Substitutions in a minibinder against ketosteroid isomerase

The target is ketosteroid isomerase from Actinomycetes: MTTPLQTLSSYNDALAAGDMDAFVALLAPEIVWHQPGSHPLSGDHTGPGAVLDLLGGFMTASAGTFQVRPTDAPRVNGDLVALPVEFSGAREGRADLAMAGTDLFRISGGLIREVWLFSADQDVENAFWA

The starting binder is a 70-residue miniprotein: SPEDLTPEEAAERARELAALREAYKAAFGYYPSDEELEDLYRKAEAILLMFRGGGDLSPEERRRIVEAFD

Computed backbone of the complex, before any changes:
């Protein structure tokens, strides 16, 4: 049986290796990704296609500079895994973004089913993506 | 762009698409259309570039990311 932590590890490994089939296979068909705040990409993104569109939206808006990196070991509570991250990017005419956050993953049956991002400074994030 | 690939690059792309098609079926319970598969491939490739180390993308790589989501 694959644990939530093992699933997250596979997810991070697939991203690092550029392994598209492994990455897509870890997303539940009913996945929901919850982006905080009140900017154009805020809200609920349902389905793997919408999740990819969300991340692509950040990449497009940042001219390819958007990045997310784990900053500490993940913390597990049952099906929930909290992963400390830093996300960063640059946009013309704006101060660079470098912000701490937490991705909270709900993982069961070897699939990522829900994700919530918690951002350290929501006002700054809202302004950066506006 | 697919039309700019060498024969070897085209063969690798075809293998990656076939593997992605099977991963899609495993994740979603049904096979994607060809259009859905190509769209997913472009978007997934762009996002995986976002997560590679170093952070510097070539002009070509940046263009591919923009094109994947246009």
């Amino acid at each position: 049986m694959t644990t939530p932590l093992q699933t997250l590890s596979s997810y991070n490994d697939a991203l690092a290796a550029g392994d598209m089939d492994a990455f897509v296979a870890l997303l539940a068909p009913e996945i929901v990704w919850h982006q905080p705040g009140s900017h154009p990409l805020s809200g609920d993104h349902t389905g793997p296609g919408a999740v990819l569109d969300l991340l692509g939206g950040f990449m497009t808006a940042s001219a390819g500079t958007f990045q997310v990196r784990p900053t500490d070991a993940p913390r597990v509570n049952g099906d929930l895994v909290a992963l400390p991250v830093e996300f960063s990017g640059a946009r013309e005419g704006r101060a660079d973004l470098a912000m701490a956050g937490t991705d909270l993953f709900r993982i069961s049956g070897g699939l990522i089913r829900e994700v919530w991002l918690f951002s350290a400074d929501q006002d700054v994030e809202n302004a950066f993506w506006a | 762009s697919p039309e700019d690939l060498t024969p070897e690059e085209a063969a690798e792309r075809a293998r990656e698409l076939a593997a992605l098609r099977e991963a899609y079926k495993a994740a979603f319970g049904y096979y994607p259309s060809d259009e859905e598969l190509e769209d997913l491939y472009r978007k997934a490739e762009a996002i995986l570039l976002m997560f590679r180390g170093g952070g510097d993308l070539s002009p070509e790589e940046r263009r591919r990311i923009v094109e994947a989501f246009d």

The site comprises two helical stretches of the target, roughly A14 to A25 and P48 to T60, with neighboring loops and strand residues such as Q67 and V68. All structures and changes in binding are computed, not measured. Each design is built on the best so far, the incumbent, and compared with it. Residues belong to the binder unless assigned to the target. The starting binder, the first incumbent, has no reliably modeled binding position.

If K43Q were made, binding would probably be compromised. The substitution removes a positive charge from helix 2, but neither version docks convincingly, so contacts cannot explain the difference.

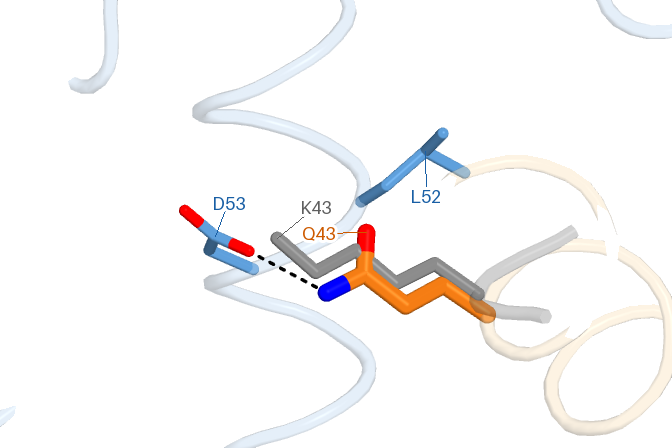
K43Q is shown with target L52 and D53, the old side chain in gray, the new in orange and target residues in blue. Each close-up shows one of several predicted models, with close polar atoms joined by dashes; the text counts only contacts that most of the models share.

The mutant A44V+L57N shows greatly enhanced predicted binding and becomes the incumbent. A defined complex now appears, with V44 of helix 2 resting on target M20, F23, V24 and L52, while N57 sits in a loop without lasting contact. Valine plausibly fills this hydrophobic patch better than alanine, although the two substitutions are not tested apart.

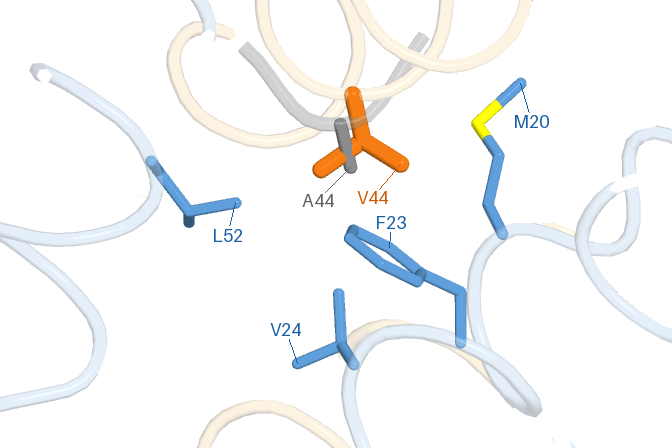
A44V is shown with target M20, F23, V24 and L52.

Once D70L is made, the predicted interaction is severely undermined. The C-terminal aspartate has no consistent target contact, yet with leucine there the binder no longer docks reliably. The contacts offer no explanation.

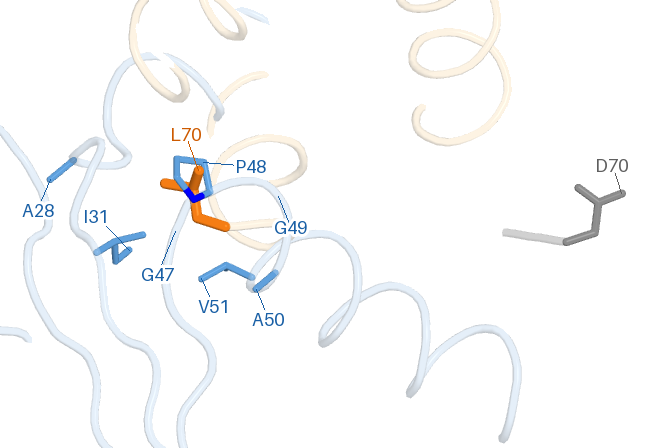
D70L, overlaid on the earlier design's pose, is shown near target P48, G49 and A50.

The modeled complex suggests that F69Y+D70L greatly loosens binding. F69, in the terminal loop, lies against target G56 in the incumbent. The variant docks differently: Y69 hydrogen-bonds to target D21 and meets target V24 and L52, while L70 grazes target G49 and D53. Since D70L fares badly alone, the tyrosine cannot be singled out.

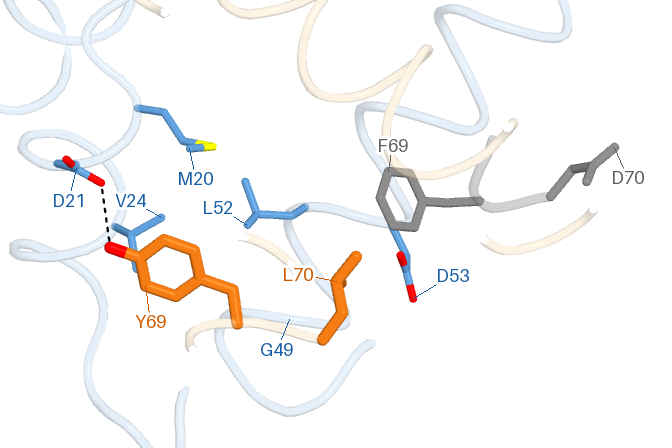
F69Y+D70L is shown with target D21, V24, G49, L52 and D53, the old binder overlaid on the new pose.

With A26K+R52Q, binding would probably improve, and this design becomes the incumbent. A26 of helix 1 only brushes target P29, whereas the longer K26 lies against target A25 and hydrogen-bonds to its backbone. Loop residue Q52, like the arginine before it, skims the target around L15 to G18. Elsewhere, K43 and I47 gain contact with target L52 and G56, respectively, and R62 bonds to the target G64 backbone, while V44 leaves target V24 and L52 and I65 leaves target M59. The lysine's bond may help, but neither substitution is isolated.

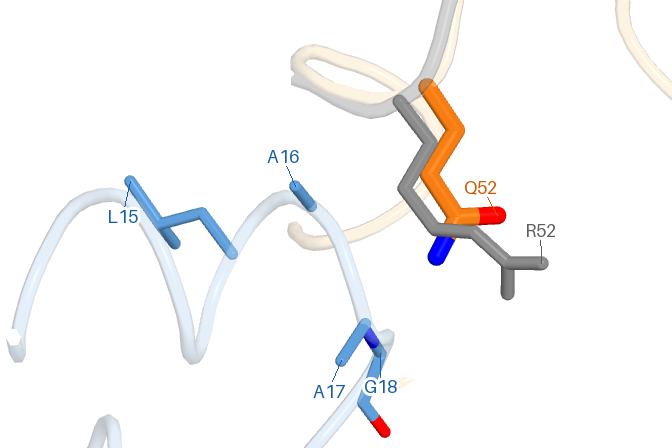
R52Q is shown with target L15, A16, A17 and G18.

Predicted binding is diminished in the mutant Y24F+K43W. Position 24 in helix 1 makes only glancing contact with target V24 either way. K43 rests on target L52 and forms a salt bridge with target D53. W43 spreads over target L52, D53, G56 and T60 and bonds to the backbone of the first, but cannot pair charges, and F69 loses target G56. The broader contact may not repay the lost salt bridge.

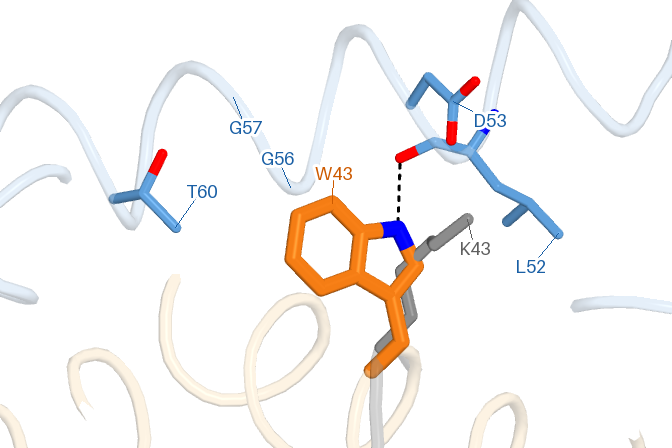
K43W is shown with target L52, D53, G56, G57 and T60.

Once A23K+Y41L is introduced, the predicted interaction is sharply weakened. In the incumbent, A23 of helix 1 fits against target D21, V24 and A25, and Y41 of helix 2 covers target M20. The variant has no dependable pose. Lysine may be too long for the alanine's space, or leucine a poor replacement for the ring.

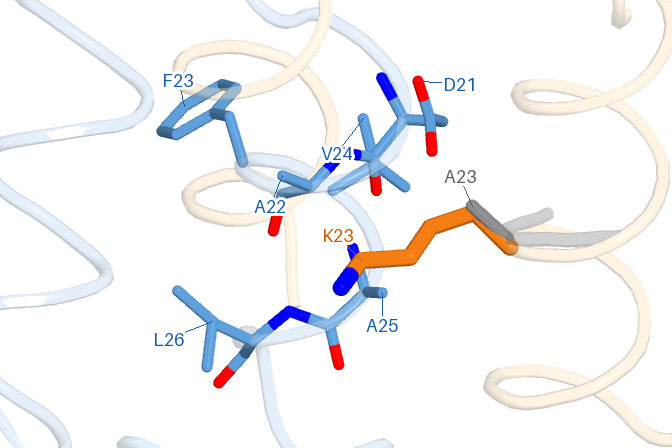
A23K, overlaid on the earlier design's pose, is shown with target D21 through L26.

Modeling suggests that K43A+R62W loosens binding considerably. A43 retains neither the salt bridge to target D53 nor the contact with target L52. In helix 3, W62 lies across target M59, T60, A63 and G64 but lacks the arginine's bond to the target G64 backbone. The K26 hydrogen bond also disappears. Added aromatic surface again seems not to compensate for lost polar contacts.

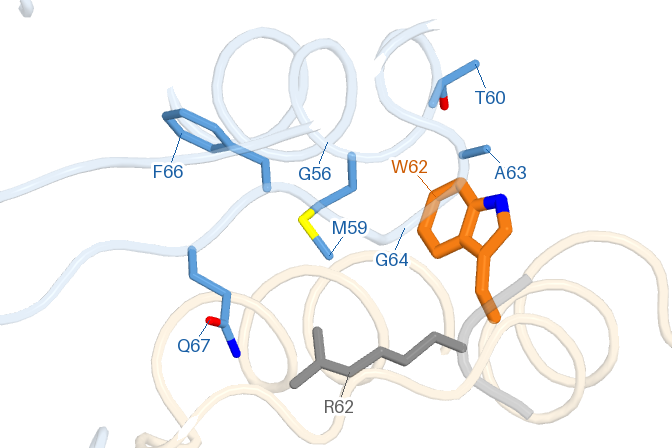
R62W is shown with nearby target residues, including M59, T60, A63 and G64.

If L40Y+F51H were made, binding would probably be badly compromised. Both positions lie in helix 2, where L40 just reaches target L52 and F51 nestles against target L15 and V68. The variant loses its defined pose. The more polar histidine may suit those aliphatic partners poorly, though the bulkier Y40 could also be responsible.

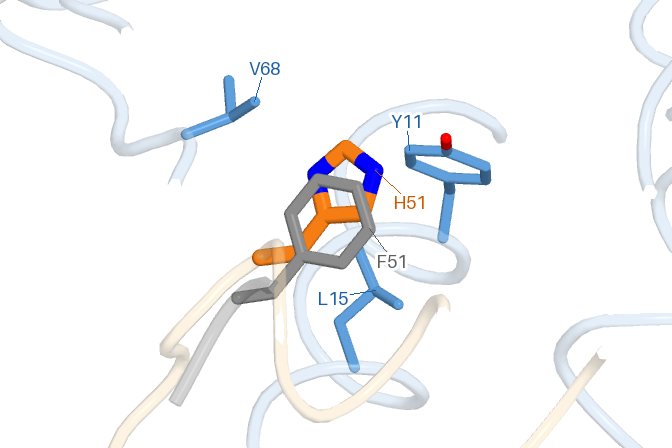
F51H is shown with target Y11, L15 and V68.

The mutant K43W+A46P has greatly diminished predicted binding. No reliable complex forms. Tryptophan removes the salt bridge to target D53, but an earlier W43 design still docks, which casts suspicion on the proline. A46 only brushes target M59, so distortion of helix 2 is a likelier cause than loss of that contact.

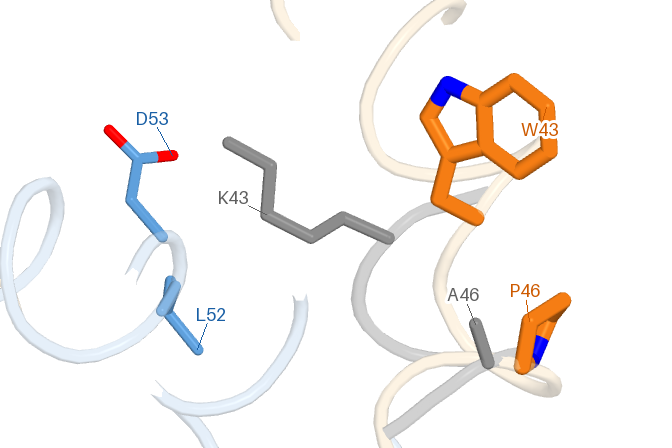
K43W+A46P, overlaid on the earlier design's pose, is shown with target L52 and D53.

Once L48M+V66A is made, the predicted interaction is undermined. L48 of helix 2 contacts target L15, G18 and M20, and methionine trades the last of these for target F23. In helix 3, V66 sits on target M59 and T60, which the shorter alanine no longer engages. I47 also loses target F23 and G56, suggesting a looser hydrophobic fit to which either substitution could contribute.

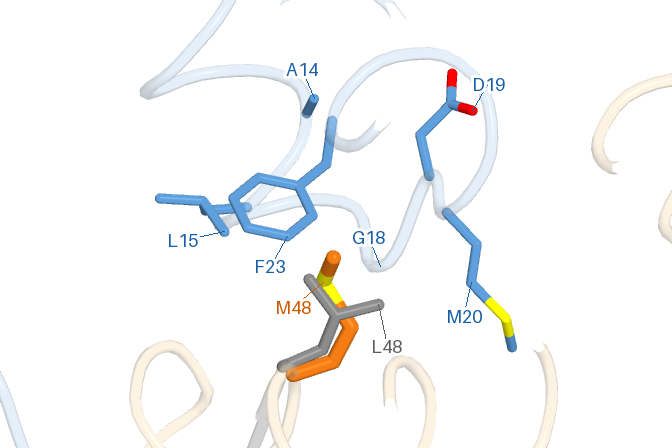
L48M is shown with target A14, L15, G18, D19, M20 and F23.

The modeled complex indicates that L20V loosens binding. L20 extends from helix 1 onto target M20 and V24, whereas valine merely grazes target D21. V44 regains target L52, but E45 loses target M20. This single substitution suggests that the patch needs leucine's reach as well as its hydrophobicity.

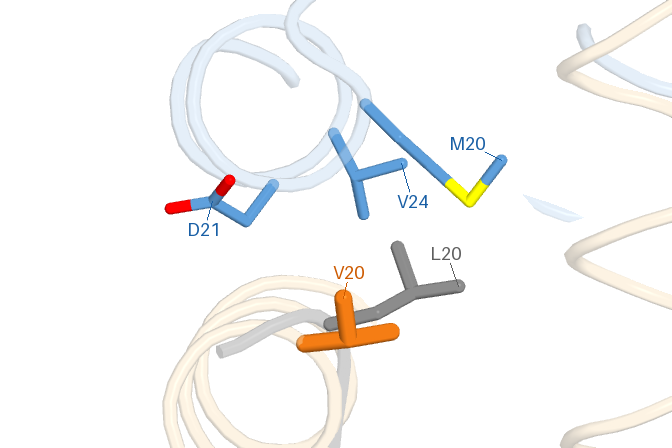
L20V is shown with target M20, D21 and V24.

With I47M+D70R, binding would probably suffer greatly. I47 of helix 2 meets target F23, L52, L55 and G56, and methionine keeps all but the glycine. D70 touches target T60 in this incumbent, while R70 finds no stable partner. The K26 hydrogen bond is lost too. The weaker result may reflect poorer shape matching at 47, charge reversal at 70, or both.

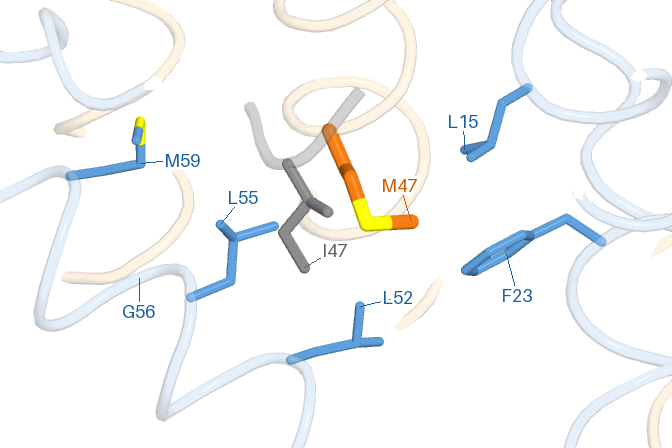
I47M is shown with target L15, F23, L52, L55, G56 and M59.

In the mutant L17K, predicted binding is essentially preserved, and the incumbent stays. Neither side chain at this helix 1 position holds a target contact, which probably explains why a charge is tolerated.

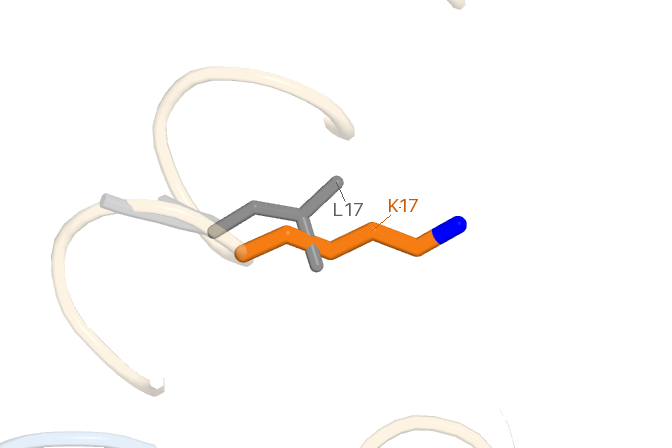
L17K is shown with no target residue close enough to draw.

Once E45W+Q52L is introduced, the predicted interaction is strongly undermined. W45 in helix 2 contacts target M20, as the glutamate does, and the new loop leucine settles on target A16 in place of glutamine's light touch along target L15 to G18. K26 loses its hydrogen bond and R63 leaves target A63. The binder may have shifted, but the local contacts do not account for so large a loss.

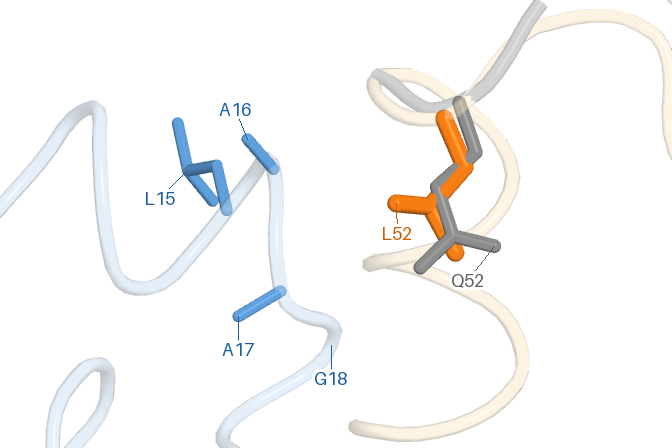
Q52L is shown with target L15, A16, A17 and G18.

The model suggests that M50L+D70R loosens binding substantially. M50 of helix 2 reaches target L55, M59, F66, Q67 and V68. Leucine keeps the backbone-to-backbone hydrogen bond with target V68 but no longer packs against target Q67 or V68. R70 again gives up target T60, and the R62 hydrogen bond is lost. Methionine's length may matter, although the accompanying D70R prevents a firm assignment.

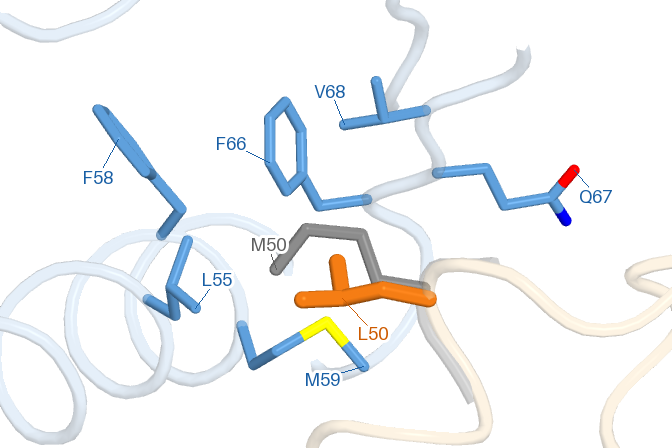
M50L is shown with target L55, F58, M59, F66, Q67 and V68.

If F69V were made, binding would probably improve, and this design becomes the incumbent. The phenylalanine lies on target G56, whereas valine rests on target T60, and M50 gains contact with target F58. The smaller side chain may let the binder seat more closely against this target helix.

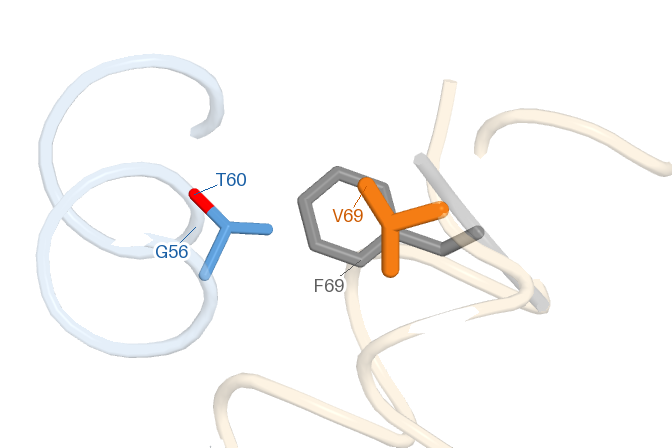
F69V is shown with target G56 and T60.

The best design overall carries A26K+A44V+R52Q+L57N+F69V. It has a confidently modeled interface and far better predicted binding than the start: SPEDLTPEEAAERARELAALREAYKKAFGYYPSDEELEDLYRKVEAILLMFQGGGDNSPEERRRIVEAVD

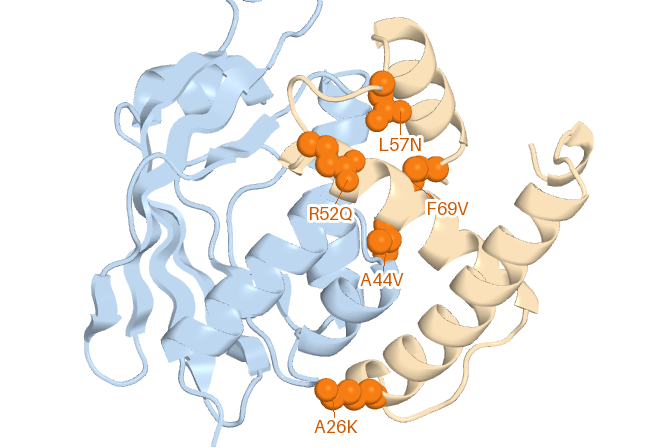
The final complex is shown with the target in pale blue, the binder in pale orange and side chains that differ from the start as orange spheres.

For this target, the predictions favor a hydrophobic face on an unbroken helix 2. V44, I47 and L48 supply branched side chains to the target surface formed by L15, M20, F23, L52 and L55. The long, flexible M50 reaches target F58, M59 and F66 to V68, and the aromatic F51 meets target L15 and V68. Helix 1 contributes a full-length leucine at 20, a small residue at 23 and F28 against target P48, G49 and L52, while compact valines at 66 and 69 cover target T60. Around this core, the predictions favor long basic side chains: K43 paired with target D53, and K26 and R62 bonded to the target backbone at A25 and G64. Position 17 tolerates a charge.

The models argue most directly against shortening L20 or replacing D70 with leucine. With less certainty, because the evidence comes mostly from paired substitutions, they also disfavor removing the charge at 43, placing arginine at 70, proline at 46, lysine at 23 or histidine at 51, and exchanging charged interface residues for tryptophan.